# Fitting a nanobody to a helix-turn-helix protein

How can a binder cover greasy side chains while satisfying the polar groups beside them? That is the problem posed by a helix-turn-helix domain-containing protein from Acetobacteraceae, where a largely helical site mixes leucine and isoleucine with glutamate, glutamine and arginine.

Target sequence: MTASTPPRRGAPARPPAKLLTIRQTAEILSVCDKTVRRLIAAEVLRALRVGRSLRVSEADLQVYLARCREGDTHVR

Starting nanobody: QVQLVETGGGLVQAGGSLRLSCATSGFTFSLRRMGWYRQAPGKERELVASINVFGKATYADSVKGRFTISRDNAKNTISLEMNSLKPDDTAVYYCNINWFFDSDGSNWGQGTQVTVSS

Predicted starting complex, target first:
């Protein structure tokens, strides 16, 4: 069995923030895309716009999950 | 780079218990659903247990009620407590990210051997 991983690269001084699509975010949270969009619209989950697309940074997703562990926020 | 190191395997009598541990690095552990897999000689690797980012576990039918997966986000580890072991549980056990997208889940550790004697 051989393990391999594609290279991941960021800027040398500071790695770039990893951005997730709505679909990737939904899969992490085990919900549908519509639910992720609802969380963003409710300002419970931060997002940023890249062109016409919404993206969720890993840092902002970690903040959201920390709040879920404290019982403040719930996903359906 | 993703690193996954499995420990805790060994030889145990049927009915016995083992606790496996998986140390991880090279990815944002708290944002990943994780899994334990096993592979017996001549068989395909199969998912045994998974645990999502909220800590909810899912198990293969063959191990339900006997195995418990857990995660520790502070230590970037997952564990598998295996009770009531059977000879059919004999396999090399691996941990990995449990992806729906195969390209990110292709980095495997060496695994840890579990052998259950009758």
């Amino acid at each position: 069995m051989t393990a391999s991983t594609p290279p991941r690269r960021g800027a040398p001084a500071r790695p770039p923030a990893k951005l997730l699509t709505i679909r990737q975010t939904a899969e992490i949270l085990s919900v549908c895309d519509k639910t992720v969009r609802r969380l963003i619209a409710a300002e419970v989950l931060r997002a940023l716009r890249v062109g016409r697309s919404l993206r969720v940074s890993e840092a902002d997703l970690q903040v959201y999950l920390a709040r879920c562990r404290e019982g403040d926020t719930h996903v359906r | 780079q993703v690193q996954l190191v499995e420990t805790g395997g060994g030889l145990v009598q049927a009915g016995g218990s083992l606790r496996l541990s998986c140390a991880t690095s090279g990815f944002t552990f708290s944002l990943r659903r994780m899994g334990w897999y096993r592979q017996a000689p001549g068989k395909e690797r199969e998912l045994v247990a998974s645990i999502n980012v909220f800590g909810k576990a899912t198990y293969a039918d063959s191990v339900k009620g006997r195995f418990t997966i857990s995660r520790d986000n502070a230590k970037n580890t997952i564990s598998l407590e295996m009770n009531s072991l059977k000879p059919d549980d004999t396999a090399v056990y691996y941990c990995n990210i449990n992806w729906f997208f195969d390209s990110d889940g292709s980095n495997w550790g060496q695994g840890t051997q579990v052998t259950v004697s009758s």

All structures and effects on binding here are computed predictions, not measurements. Numbering is sequential along each chain, without an antibody scheme. Each trial mutates the parent, the best nanobody so far. The starting design has no reliably predicted binding position.

## Trial 1: T28V, V53A, W99R, F101R

What comes of mutating all three binding loops, CDR1 to CDR3, at once?

The modelled interface deteriorates, so the starting design stays. Neither design is placed reliably, leaving no contacts to explain the result.

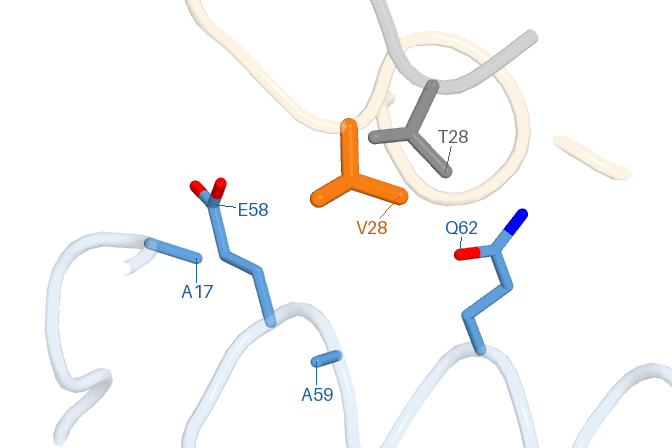
T28V with target A17, E58, A59 and Q62, showing the old side chain in gray, the new in orange and the target residues in blue. Throughout, dashed lines are the polar contacts of just the one model drawn; the discussion ignores those that don't recur across predictions.

## Trial 2: L31I

Does exchanging a CDR1 leucine for its isomer matter?

L31I improves the modelled interface and is carried forward. The nanobody now has a defined position, with I31 against target E58, L61, Q62 and L65. Isoleucine branches closer to the backbone, a shape that may fit this helix face better.

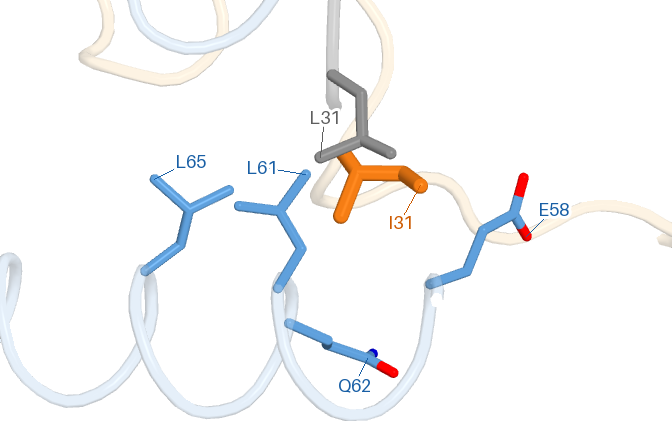
L31I with target E58, L61, Q62 and L65.

## Trial 3: F54Y

What happens when this CDR2 ring gains a hydroxyl?

The modelled interface deteriorates sharply, and the parent stays. F54 rests on target L29 and L65, whereas the variant cannot be placed with confidence. In this parent's arrangement, the hydroxyl may lack a partner to repay its loss of water.

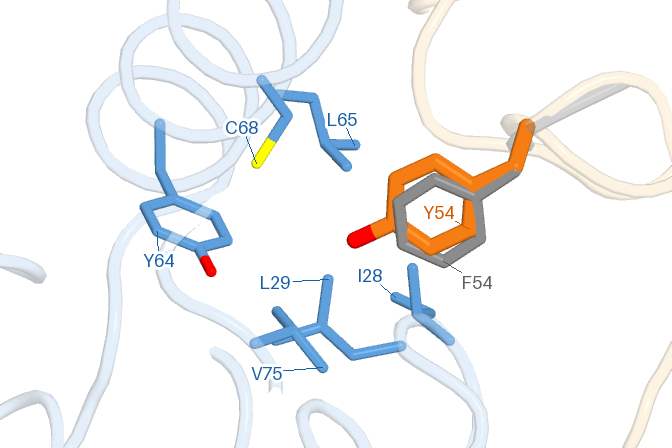
F54Y laid onto the parent's pose, with target I28, L29, Y64 and L65.

## Trial 4: V53S

Can serine stand in for valine in CDR2?

V53S causes a large deterioration of the modelled interface and is dropped. Valine lies against target I28 and L65, while serine leaves the pose uncertain. A smaller, polar side chain probably covers that nonpolar pair poorly.

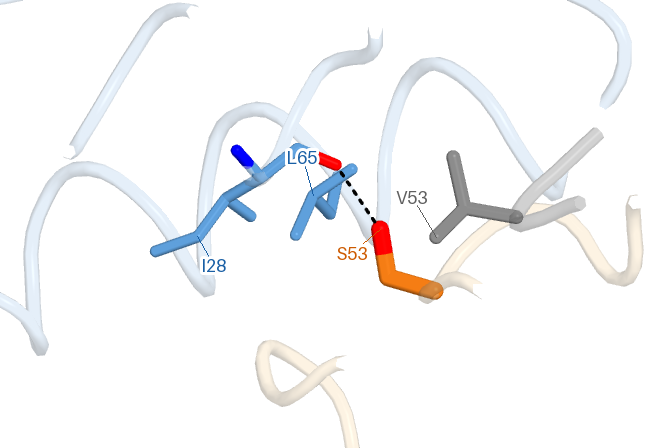
V53S with target I28 and L65.

## Trial 5: D102E

What does lengthening an acidic side chain in CDR3 do?

The modelled interface is essentially unchanged, so the parent keeps D102. Neither residue touches the target consistently here, which probably explains the indifference.

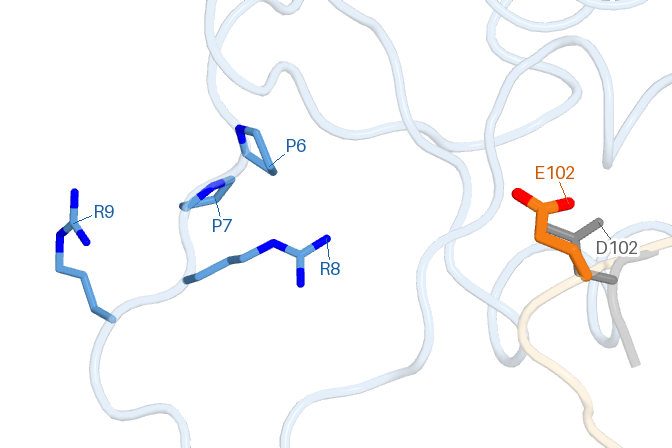
D102E with target P6, P7, R8 and R9.

## Trial 6: F100Y, F101I, D104E, S106Y

How does redistributing CDR3's aromatic rings play out?

The modelled interface holds about level, and the parent stays. As the pose shifts, binder position 100 moves from target E27 to I28. Position 101 trades packing against target Q24 and I28 for a backbone hydrogen bond to E27, which binder R33 now also touches. Positions 104 and 106 lose glancing contacts with target K18 and T5. Gains and losses may cancel.

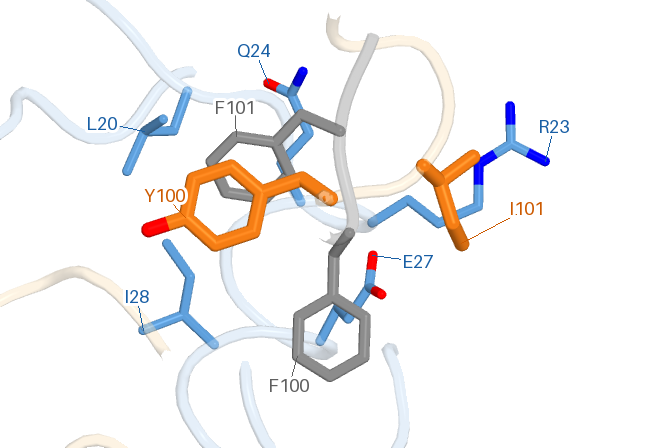
F101I and F100Y with target Q24, E27 and I28.

## Trial 7: N52G, W99G, F101W, S103T

What follows from introducing two glycines, a larger ring and a threonine?

The modelled interface deteriorates, and the set is discarded. In the parent, F101 covers target Q24 and I28, binder N52 grazes target S30, and W99 and S103 have no lasting target partner. The variant has no dependable pose. The glycines may loosen the loops, but no mutation is isolated.

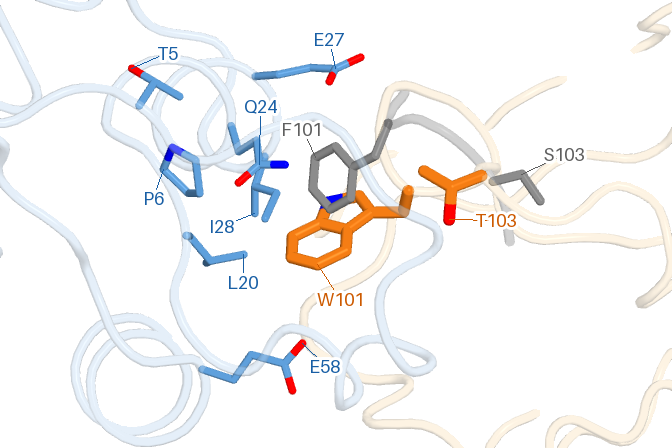
F101W and S103T with target L20, Q24, E27 and I28.

## Trial 8: S103E

Does extra negative charge in CDR3 make a difference?

S103E leaves the modelled interface much as it was, and the parent is retained. The pose moves, but neither serine nor glutamate engages the target steadily.

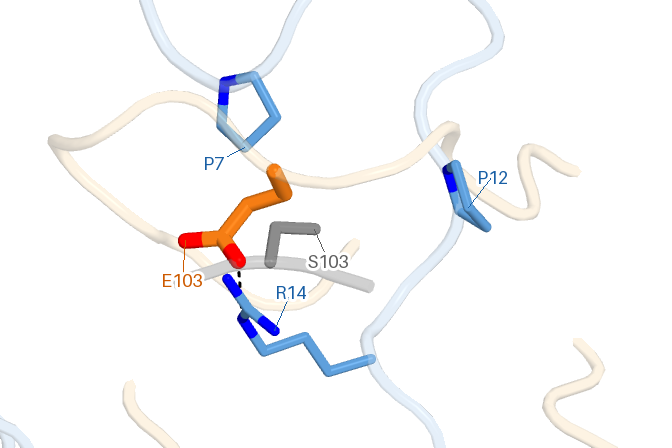
S103E with target P7, P12 and R14, the parent laid onto the new pose.

## Trial 9: I31V

What is the effect of trimming one carbon from binder I31?

With valine, the modelled interface deteriorates, so I31 stays. Its seat on target E58, L61, Q62 and L65 gives way to an uncertain pose. Valine keeps the early branch and leucine had the size, suggesting that the fit needs both.

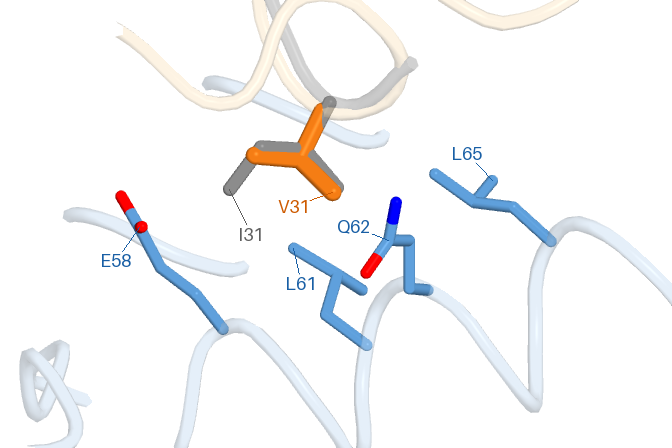
I31V with target E58, L61, Q62 and L65.

## Trial 10: I31T

How does threonine fare at the same position?

The modelled interface deteriorates steeply, and I31T is rejected. No reliable pose remains. Threonine resembles valine with a hydroxyl replacing a methyl, so it probably adds unwelcome polarity where isoleucine meets target L61 and L65.

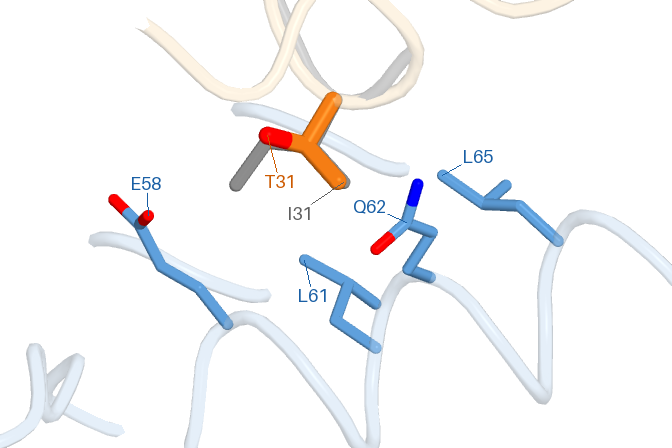
I31T laid onto the parent's pose, with target E58, L61, Q62 and L65.

## Trial 11: I31W, D104S, G105A, S106A

What if tryptophan at 31 accompanies three small CDR3 residues?

A large deterioration of the modelled interface follows, and the parent stays. The variant has no settled position. Tryptophan may be too bulky for isoleucine's seat, while binder D104 and S106 only brush the target. However, G105A could also alter the loop, so the cause is unresolved.

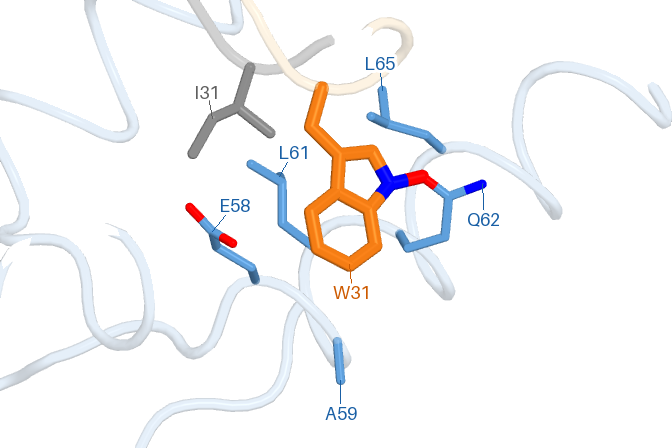
I31W with target E58, L61, Q62 and L65.

## Trial 12: V53Y, F54M, F101M, D104R

What results from replacing three packing residues and reversing a charge?

The modelled interface deteriorates greatly, and none of these mutations is kept. The parent's V53, F54 and F101 together cover target Q24, I28, L29 and L65, while the variant's placement is uncertain. The new shapes may disrupt that cover, though individual effects cannot be separated.

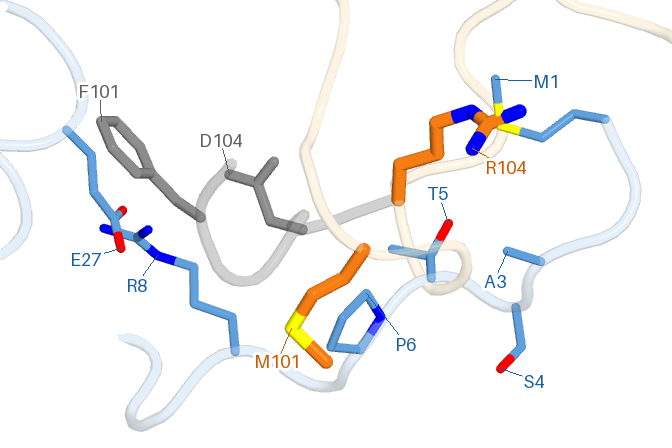
F101M and D104R laid onto the parent's pose, with target T5, P6, R8 and E27.

## Trial 13: F54Y, F100L, F101S, S103E

What happens when two previously tried mutations join the removal of two CDR3 rings?

The modelled interface improves greatly, making this the parent. In a shifted pose, binder Y54 keeps the packing against target L29 and L65 and adds a hydrogen bond to L29's backbone. Binder L100 spans target Q24, E27 and I28, where F100 met only E27.

Binder S101 gives up packing on target Q24 and I28 to hydrogen-bond with E27 through both backbone and side chain. Binder E103 now skims target K18. Elsewhere, binder D102 gains packing and a hydrogen bond with target Q24, while binder R32 loses its salt bridge to target E58.

Alone, F54Y was harmful and S103E neutral. The reshaped CDR3 may therefore permit a pose that satisfies tyrosine's hydroxyl, but the credit belongs to the combination.

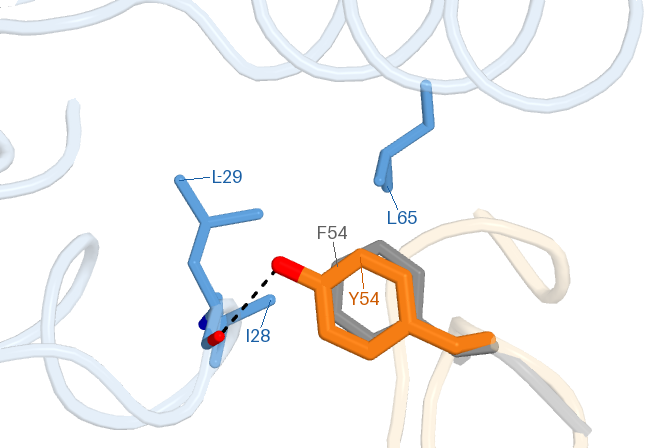
F54Y with target I28, L29 and L65.

## Trial 14: G105N

Does giving this CDR3 glycine a side chain change anything?

The modelled interface deteriorates severely, so G105 stays. Contacts do not explain this, since neither residue steadily touches the target. The loop may need glycine's backbone freedom.

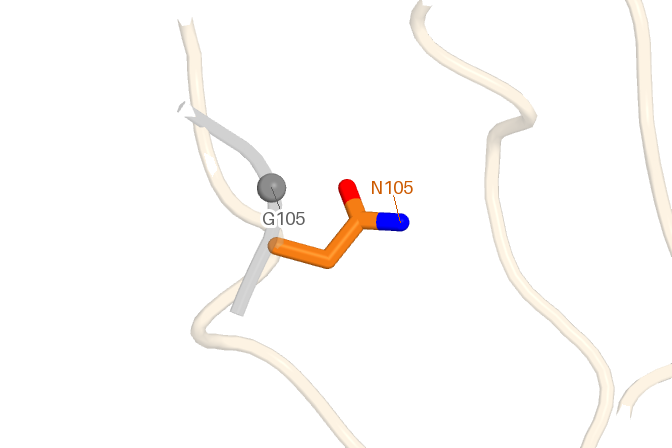
G105N, with no target residue near enough to draw.

## Trial 15: Y54R

Can arginine take over tyrosine's role in CDR2?

Y54R makes the modelled interface deteriorate sharply and is dropped. The pose becomes unreliable. Arginine can donate hydrogen bonds, but its flexible, charged side chain probably cannot replace a ring against target L29 and L65.

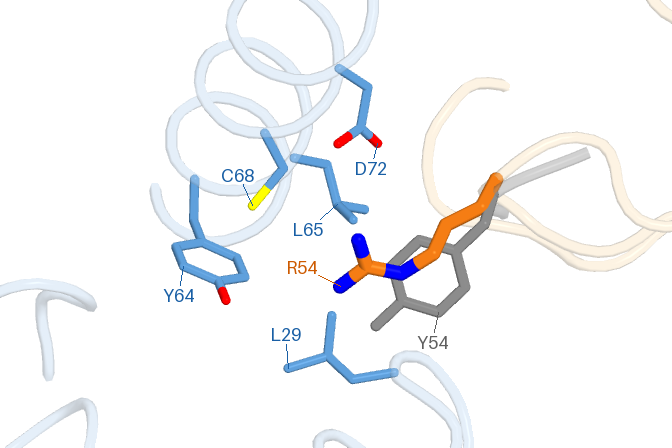
Y54R with target L29, Y64 and L65.

## Trial 16: R33S

What does removing a positive charge from CDR1 do?

The modelled interface improves, and R33S is kept. Binder R33 forms a salt bridge with target E27, whereas serine makes no lasting contact. However, binder R32 also ceases to sit near the like-charged target K18. Relief of that repulsion may outweigh the lost bridge.

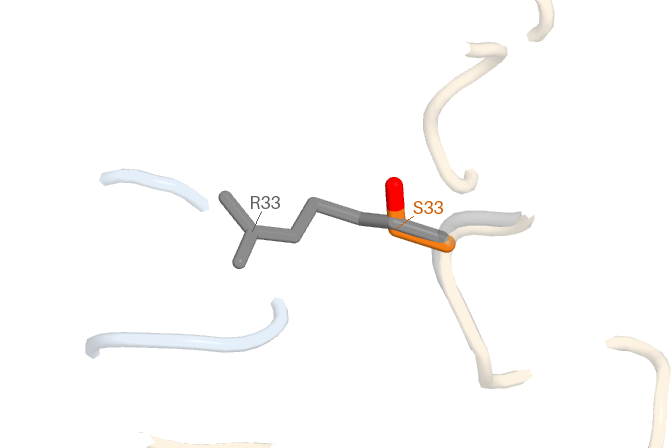
R33S, the parent laid onto the new pose, with no target residue near enough to draw.

## What this target wants from a binder

The best design comes from trial 16 and carries L31I, R33S, F54Y, F100L, F101S and S103E. Its modelled interface is confidently predicted and greatly improved over the start.

Final sequence: QVQLVETGGGLVQAGGSLRLSCATSGFTFSIRSMGWYRQAPGKERELVASINVYGKATYADSVKGRFTISRDNAKNTISLEMNSLKPDDTAVYYCNINWLSDEDGSNWGQGTQVTVSS

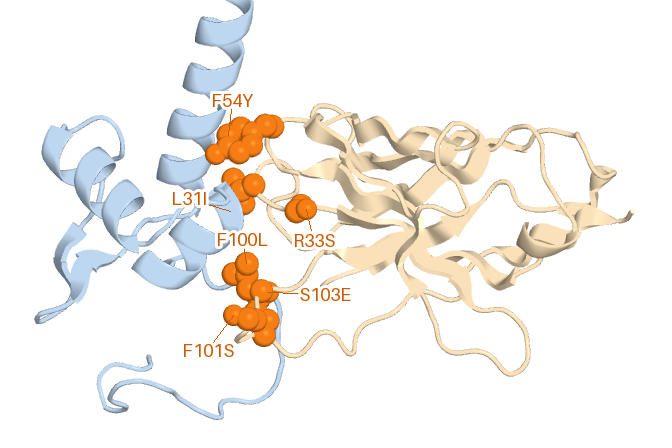
The final complex, with the target pale blue, the binder pale orange and side chains that differ from the start as orange spheres.

The predictions favor a nonpolar core around target L65, built from isoleucine at binder position 31, valine at 53 and an aromatic ring at 54. Tyrosine is favored there only alongside the CDR3 changes, when it reaches the backbone of target L29. Leucine at binder position 100 extends the cover to target I28.

Around this core, they favor small hydrogen-bonding side chains: binder T28, S30, S101 and D102 pair with target E58, Q62, E27 and Q24, respectively. Serine is preferred to arginine at binder position 33, despite the lost salt bridge.

In the binder, the predictions argue against shorter or polar residues at 31, serine at 53, arginine at 54, and asparagine in place of G105, even though that glycine has no steady target partner.